The target is the P/Homo B domain of leupeptin-inactivating enzyme 1 from Streptomyces exfoliatus.

Target sequence: VPPGQSFENTADVNVPDSPAAAVSSPITVSGVTGNAPATTKVDVNIVHTYRGDLVVDLVAPDGTVYNLHNRSGGSADNLVQTYTVNASSEVANGVWNLRVKDTAAQDVGYINSWKITF

Starting minibinder: SLRRLKRRVRRLLRRALAEYRRAVAEAGGPASARSEAFLRNIAGPMIRKLELLHRRGASERALERQFEMGRERMRAALGVLIRRRLRRIRAAQQ

Predicted complex (target, then binder):
Amino acid sequence: VPPGQSFENTADVNVPDSPAAAVSSPITVSGVTGNAPATTKVDVNIVHTYRGDLVVDLVAPDGTVYNLHNRSGGSADNLVQTYTVNASSEVANGVWNLRVKDTAAQDVGYINSWKITF
Amino acid sequence: SLRRLKRRVRRLLRRALAEYRRAVAEAGGPASARSEAFLRNIAGPMIRKLELLHRRGASERALERQFEMGRERMRAALGVLIRRRLRRIRAAQQ
């Protein structure tokens, strides 16, 4: 049984304060046969002063949106979390995006890194 | 040059922590370990990303730009953390 394949983006992407548009961090996936598995893992590392204001989505190559985080956690700092996503309807190869929006003013952050594993 | 930039990151962190502590003390309340940990969590990745870029052959100018991005983040975070802490101190005094 082959090990899962992982792809990572370690580039910083600033998350602008509200009301700015969402920002995206792309990962180009190649070399994976067929669809993503039902057990797709997404590791997220976002530095932020108020994670309860964040909405974080995984956007598949065809534009399908999988919400990972929807304004939970209140005033806690940072979002460092692993999510399991059933993305089995998606062709794995292509550009996946982590999309992050800060929905309220006054707090700052950036995408530190993220990783998708099949 | 990488070593010099890493020393500058450490100095930046020390100055940010000192400024945070002074502002909070002037308001009559205790510093927050959580806020100080947040500042350290900006500095750590700064160092790791400078190291990564250096290993990949980035120019001195590219390293400097990466450092400046982190400095701006540290300054912005410092302002938010001070404001947040002062609000909590004042609320506790009610």

All structures and binding effects described here are computed, and none has been measured.

## Variant 1

In the F38Q + I42L + L81Q variant, the binder's predicted hold on the target is about unchanged. Glutamine replaces hydrophobic side chains on helices 2 and 3, while I42L only moves a branch point. Neither sequence can be placed reliably on the target, so there are no contacts to compare. The starting design remains the current lead.

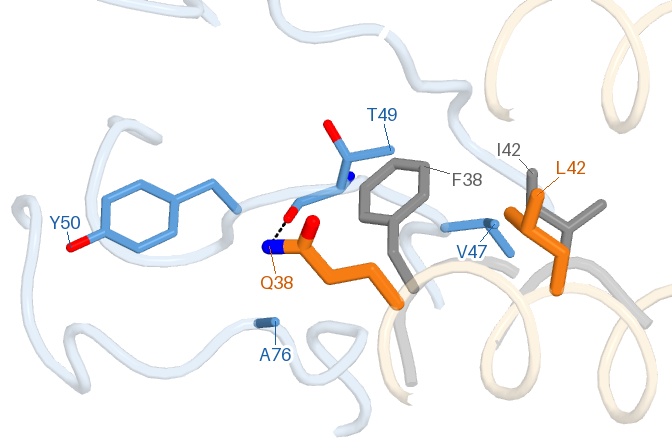
F38Q + I42L near target V47, T49, Y50 and A76, with the old binder laid onto the new pose, old side chains in gray, new ones in orange and target residues in blue. Each close-up shows one of several predicted models, with close polar atoms joined by dashes; the text goes by what most predictions agree on, which may be fewer bonds.

## Variant 2

The expected effect of K49H + A76I + R88Y on affinity is detrimental. The binder trades positive charges for rings and gains bulk at position 76. Its placement is still uncertain, so contacts cannot explain the decline.

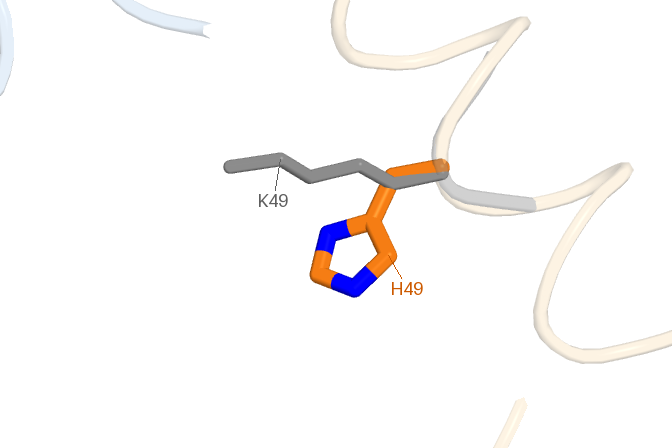
K49H, with the old binder laid onto the new pose and no target residue near enough to draw.

## Variant 3

Carrying F38H + R83Q, the binder forms a modelled interaction that roughly matches that of the current lead. Binder position 38 takes a more polar ring and position 83 loses its charge. No clear binding mode emerges, and neither edit is kept.

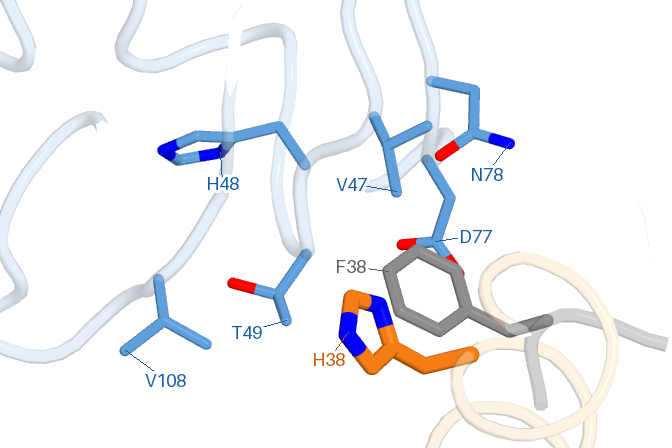
F38H with target V47, H48, T49, D77, N78 and V108.

## Variant 4

In the F38Y + R73K + R83Y variant, the computed hold on the target is weaker. The first two edits are conservative, adding a hydroxyl and exchanging one positive group for another, while the third swaps a charge for a ring. Without a dependable pose, the cause stays open.

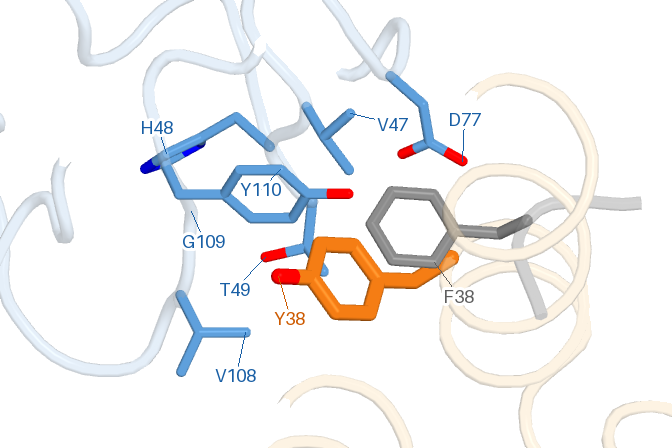
F38Y with target V47, H48, T49, D77, V108, G109 and Y110.

## Variant 5

The predicted effect of N41W + R73V on affinity is unfavorable. Helix 2 gains a bulky indole, and helix 3 gains a beta-branched residue, a shape that helices generally disfavor. Either might matter, but there are no trustworthy contacts to consult.

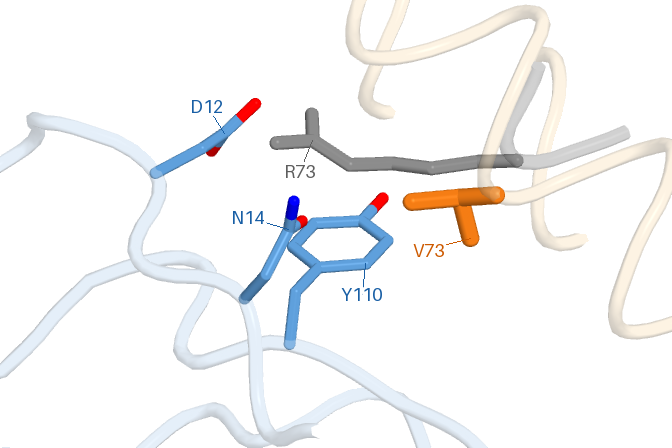
R73V with target D12, N14 and Y110.

## Variant 6

Carrying Q66H + V80T, the binder is predicted to interact more weakly than the current lead. Both edits lie on helix 3, where an amide becomes an imidazole and a methyl becomes a hydroxyl. How the binder docks remains unresolved.

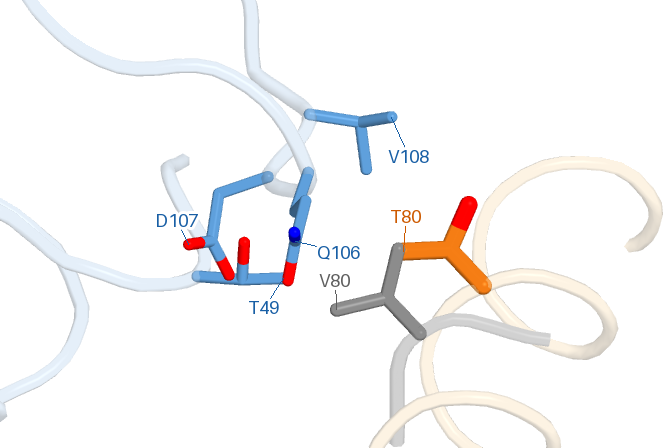
V80T with target T49, Q106, D107 and V108.

## Variant 7

In the R34I + V80H + R87L variant, the modelled hold is weaker. Arginines on helices 2 and 3 give way to hydrophobic residues, and a polar ring replaces valine. The pose is too uncertain to supply a reason, and the starting design is still the current lead.

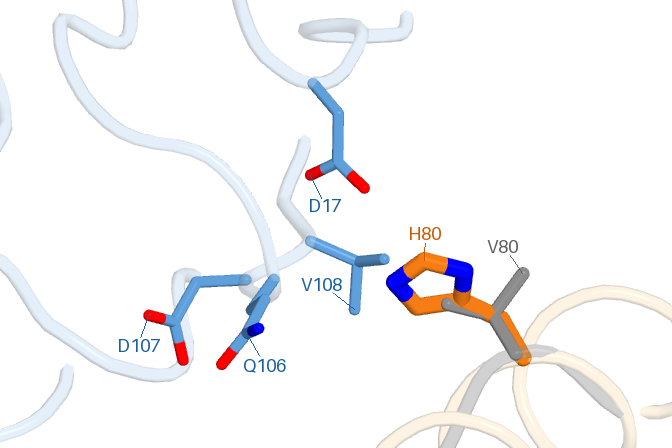
V80H near target D17, Q106, D107 and V108, with the old binder laid onto the new pose.

## Variant 8

The expected effect of I42F + R75E on affinity is beneficial. The binder now adopts a credible pose, in which F42 on helix 2 rests against target V47. Binder E75 on helix 3 makes no lasting contact.

A plausible reading is that the broad phenyl ring covers this hydrophobic spot better than isoleucine does. However, the charge reversal could help indirectly in such an arginine-rich binder, and the edits are not tested apart. Both are carried forward in the current lead.

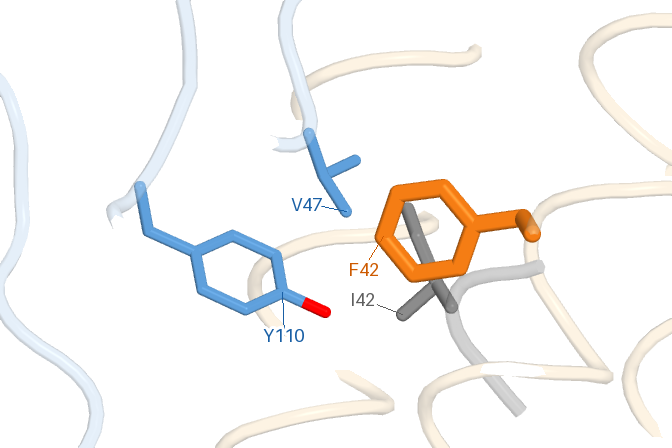
I42F with target V47 and Y110.

## Variant 9

Carrying L52Y + A76L, the binder forms a computed interaction weaker than that of the current lead. On helix 2, Y52 lies against target T10 as leucine did. On helix 3, L76 only grazes target V108, as alanine did.

Elsewhere, the hydrogen bonds from binder R34 to target S75 and from binder R56 to target T10 disappear. The added bulk may shift the binder enough to disturb these links while gaining no new partner. The edits are dropped.

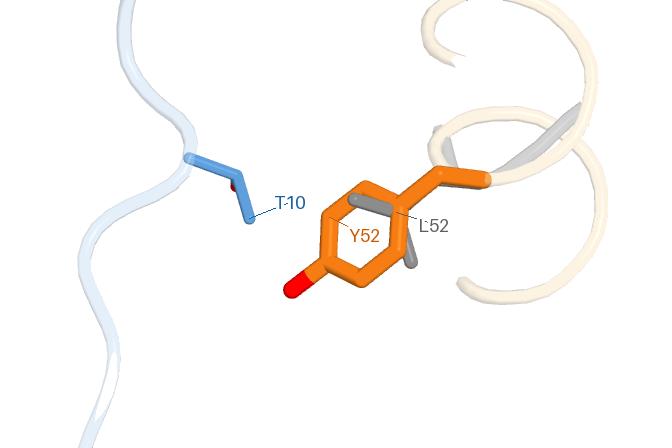
L52Y with target T10.

## Variant 10

In the Q66K + A76K variant, the predicted hold is weaker. In the current lead, binder Q66 hydrogen-bonds to target D12 and binder A76 brushes target V108. With lysine at both helix 3 positions, the pose becomes unreliable.

Lysine might seem a natural partner for aspartate, but a long, charged side chain beside a hydrophobic valine could be costly. The two effects cannot be separated here.

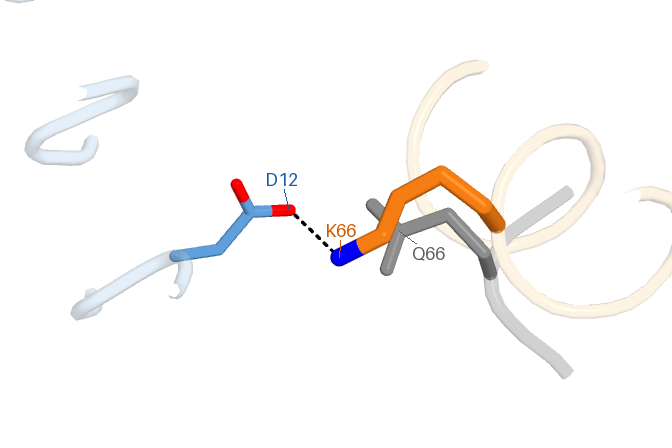
Q66K with target D12.

## Variant 11

The computed effect of F38S + P45Q + A76L on affinity is slightly detrimental. Binder F38 on helix 2 lies against target H48, T49, D77 and N78, whereas serine offers hydrogen bonding to target D77, partly through backbone. Binder Q45 turns proline's glancing contacts into packing with target V47 and a hydrogen bond to target N112. Binder L76 still only skims target V108.

The surroundings rearrange too. Binder N41, F42 and R56 gain contacts with target N78, T49 and E8, respectively, while binder R34, K49 and V80 lose contacts with target S75, T10 and T49. The gains appear to offset much of the loss, but the current lead stays.

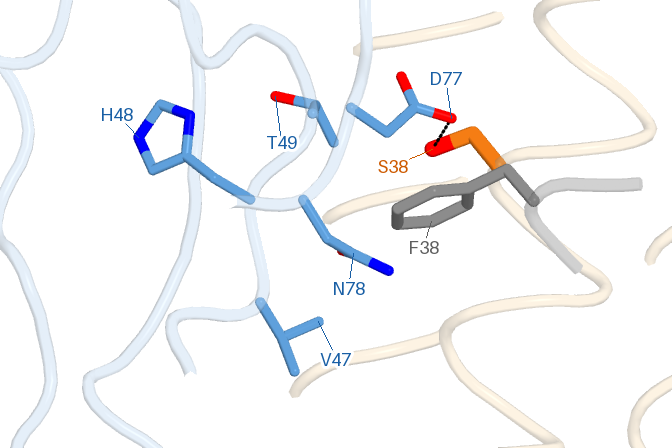
F38S with target V47, H48, T49, D77 and N78.

## Variant 12

Carrying R56N + R73Y + R87T, the binder is expected to interact far more weakly than the current lead. Before the edits, binder R73 on helix 3 sits against target D12 and Y110, forming a salt bridge with that aspartate and a hydrogen bond to target N14. Binder R56 hydrogen-bonds to target T10, and binder R87 just reaches target Q106.

Afterwards there is no dependable pose. Tyrosine cannot supply the salt bridge and asparagine lacks arginine's reach, so both probably contribute.

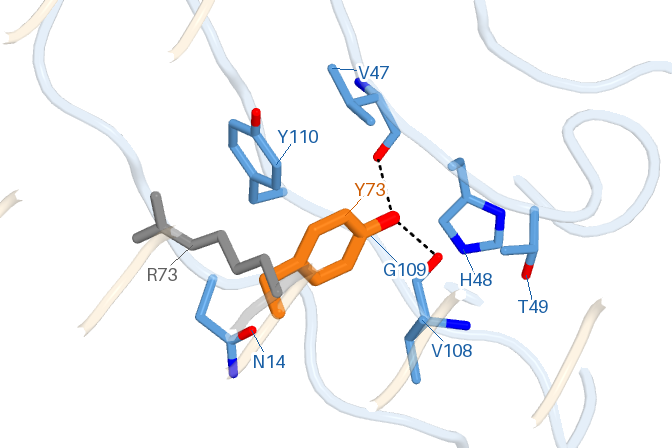
R73Y with target N14, V47, H48, T49, V108, G109 and Y110.

## Variant 13

In the R56N + Q66Y + A77N variant, the modelled hold is far weaker. The edits replace the binder side chains that hydrogen-bond to target T10 from position 56 and to target D12 from position 66. They also enlarge binder A77, which lightly touches target T49 and V108.

The binder no longer docks convincingly. R56N has now appeared in two large losses, although never alone, and crowding at position 77 is another reasonable explanation.

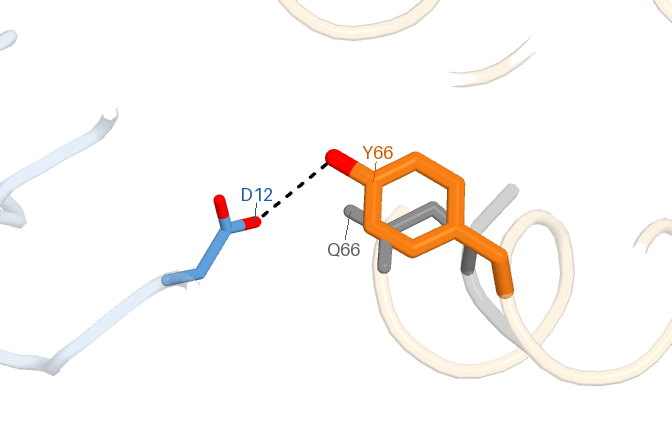
Q66Y with target D12.

## Variant 14

The predicted effect of R11E + P45I + G70Q on affinity is strongly beneficial. Binder Q70 on helix 3 hydrogen-bonds to target Y110, where glycine had no stable contact. Binder I45, like proline before it, only grazes target V47, Y110 and N112. Position 11 on helix 1 has no steady partner before or after, and binder K49 loses its packing with target T10.

The new hydrogen bond seems a small change for so large a gain. Proline and glycine both tend to destabilize helices, so replacing them may steady helices 2 and 3 in their binding shape. No edit is isolated, and all three pass into the current lead.

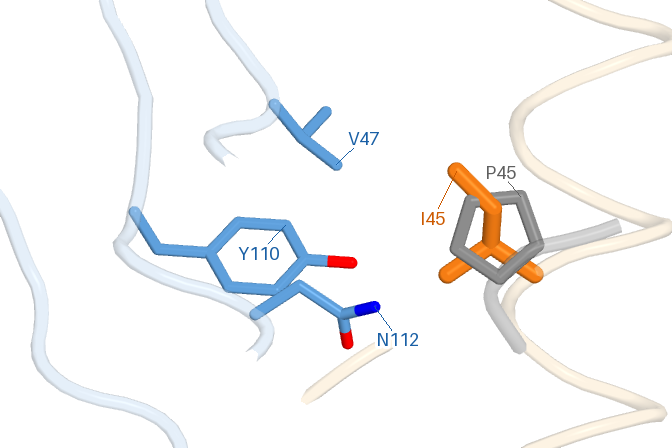
P45I with target V47, Y110 and N112.

## Variant 15

Carrying L12A + A62E + M69A, the binder forms a predicted interaction stronger than that of the current lead. None of these positions, 12 on helix 1 or 62 and 69 on helix 3, makes steady contact with the target in either design.

Binder Q70 does gain packing against target Y110. Trimming the neighboring methionine might let it settle, but the contacts explain little of the improvement. This variant becomes the current lead.

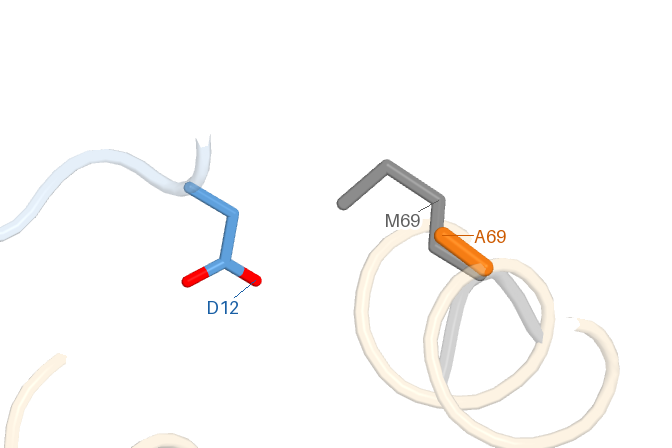
M69A with target D12.

## Variant 16

In the F42I + A77H variant, the computed hold is far weaker. In the current lead, binder F42 presses against target V47 and Y110, while binder A77 skims target T49 and V108. With both changed, the pose is no longer well defined.

The result agrees with variant 8 in suggesting that position 42 benefits from a ring, and with variant 13 in suggesting that position 77 has little room. Either could account for it.

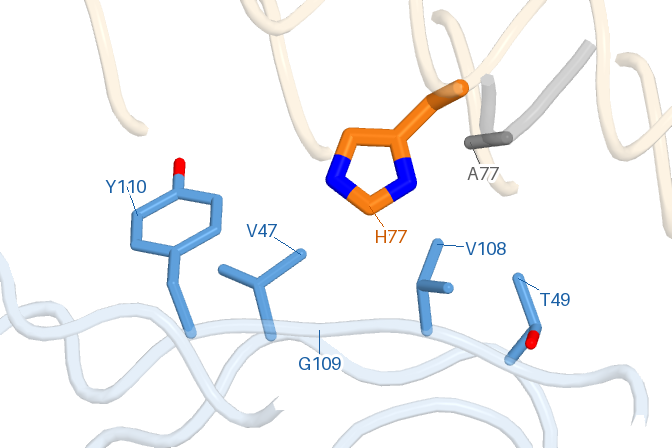
A77H with target V47, T49, V108, G109 and Y110.

## Variant 17

The expected effect of F38K + K49T + A76V on affinity is severely detrimental. In the current lead, binder K49 on helix 2 forms a salt bridge with target D12, rests on target T10, and hydrogen-bonds to the target backbone at T10 and N112 and to the N112 side chain. Binder F38 covers target H48, T49, D77 and N78, and binder A76 now fits against target V108.

The variant has no reliable placement. Threonine is uncharged and probably too short to keep lysine's network, lysine lacks phenylalanine's flat face, and valine may crowd a site that suits alanine. Their shares of the loss are unknown.

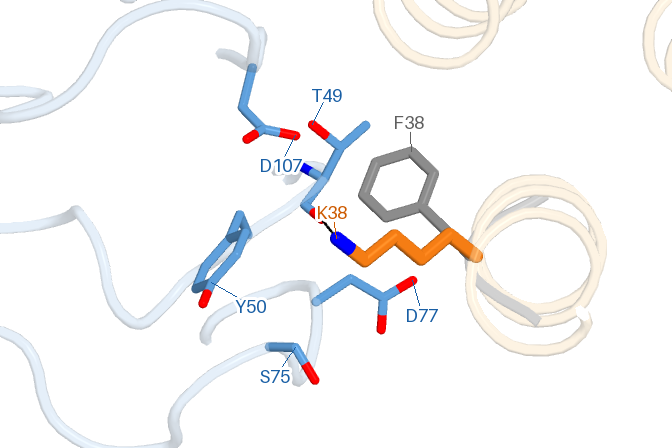
F38K near target T49, Y50, S75, D77 and D107, with the old binder laid onto the new pose.

## Variant 18

Carrying Q66Y + Q70F + R88N, the binder forms a modelled interaction about equal to that of the current lead. Along helix 3, Y66 leans on target D12 in place of hydrogen-bonding to it, F70 loses glutamine's contacts with target Y110, and N88 gives up a faint touch on target S75.

Binder R34 and R84 gain salt bridges to target D77, with R84 leaving target D107, and binder R56 gains one to target E8. Binder F38 and R73 lose packing with target N78 and D12, respectively. The new charge pairs may compensate, and neither glutamine appears indispensable. The edits are not kept.

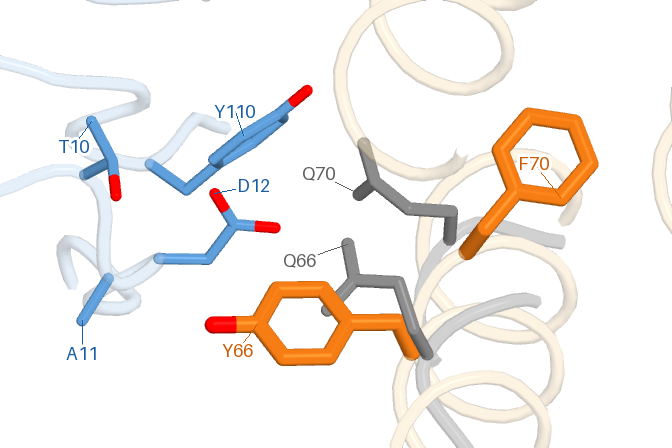
Q66Y + Q70F with target T10, A11, D12 and Y110.

## What the target wants

The best design overall is variant 15, which carries R11E + L12A + I42F + P45I + A62E + M69A + G70Q + R75E. It is predicted to bind far better than the starting design, with moderate confidence in the modelled interface.

Final sequence: SLRRLKRRVREALRRALAEYRRAVAEAGGPASARSEAFLRNFAGIMIRKLELLHRRGASERELERQFEAQRERMEAALGVLIRRRLRRIRAAQQ

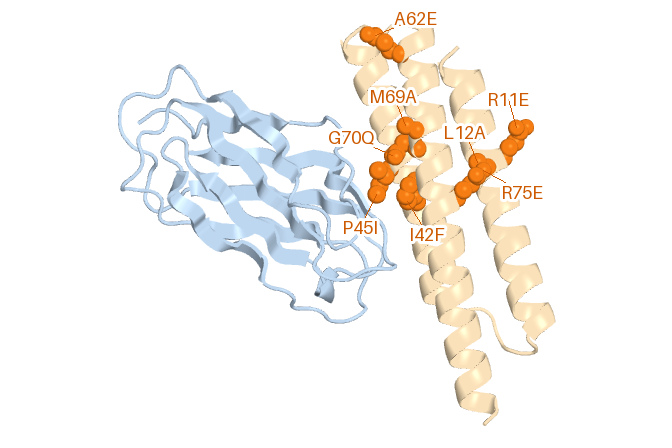
The whole final complex, with the target in pale blue, the binder in pale orange and side chains that differ from the start as orange spheres.

The predictions favor an interface built from binder helices 2 and 3, although each preference is inferred from edits made in groups. For packing, they favor phenylalanine at binder position 42, against target V47 and Y110, and at position 38, against target H48, T49, D77 and N78. Serine at 38 comes close in one combination. Compact nonpolar residues at binder positions 76, 77 and 80 suit the surface around target T49 and V108.

Around this packing, the predictions favor long, positive side chains. Binder K49 and R73 pair with target D12, binder R84 pairs with target D107, and binder R34 and R56 hydrogen-bond to target S75 and T10, respectively. Binder L52 adds packing at target T10. Glutamines at binder positions 66 and 70 provide hydrogen bonds to target D12 and Y110 but seem replaceable.

The predictions disfavor combinations that remove the ring at binder position 42, strip the charge from 49, 56 or 73, or enlarge 76 or 77. They also suggest avoiding proline at 45 and glycine at 70, within the helices that present these side chains to the target.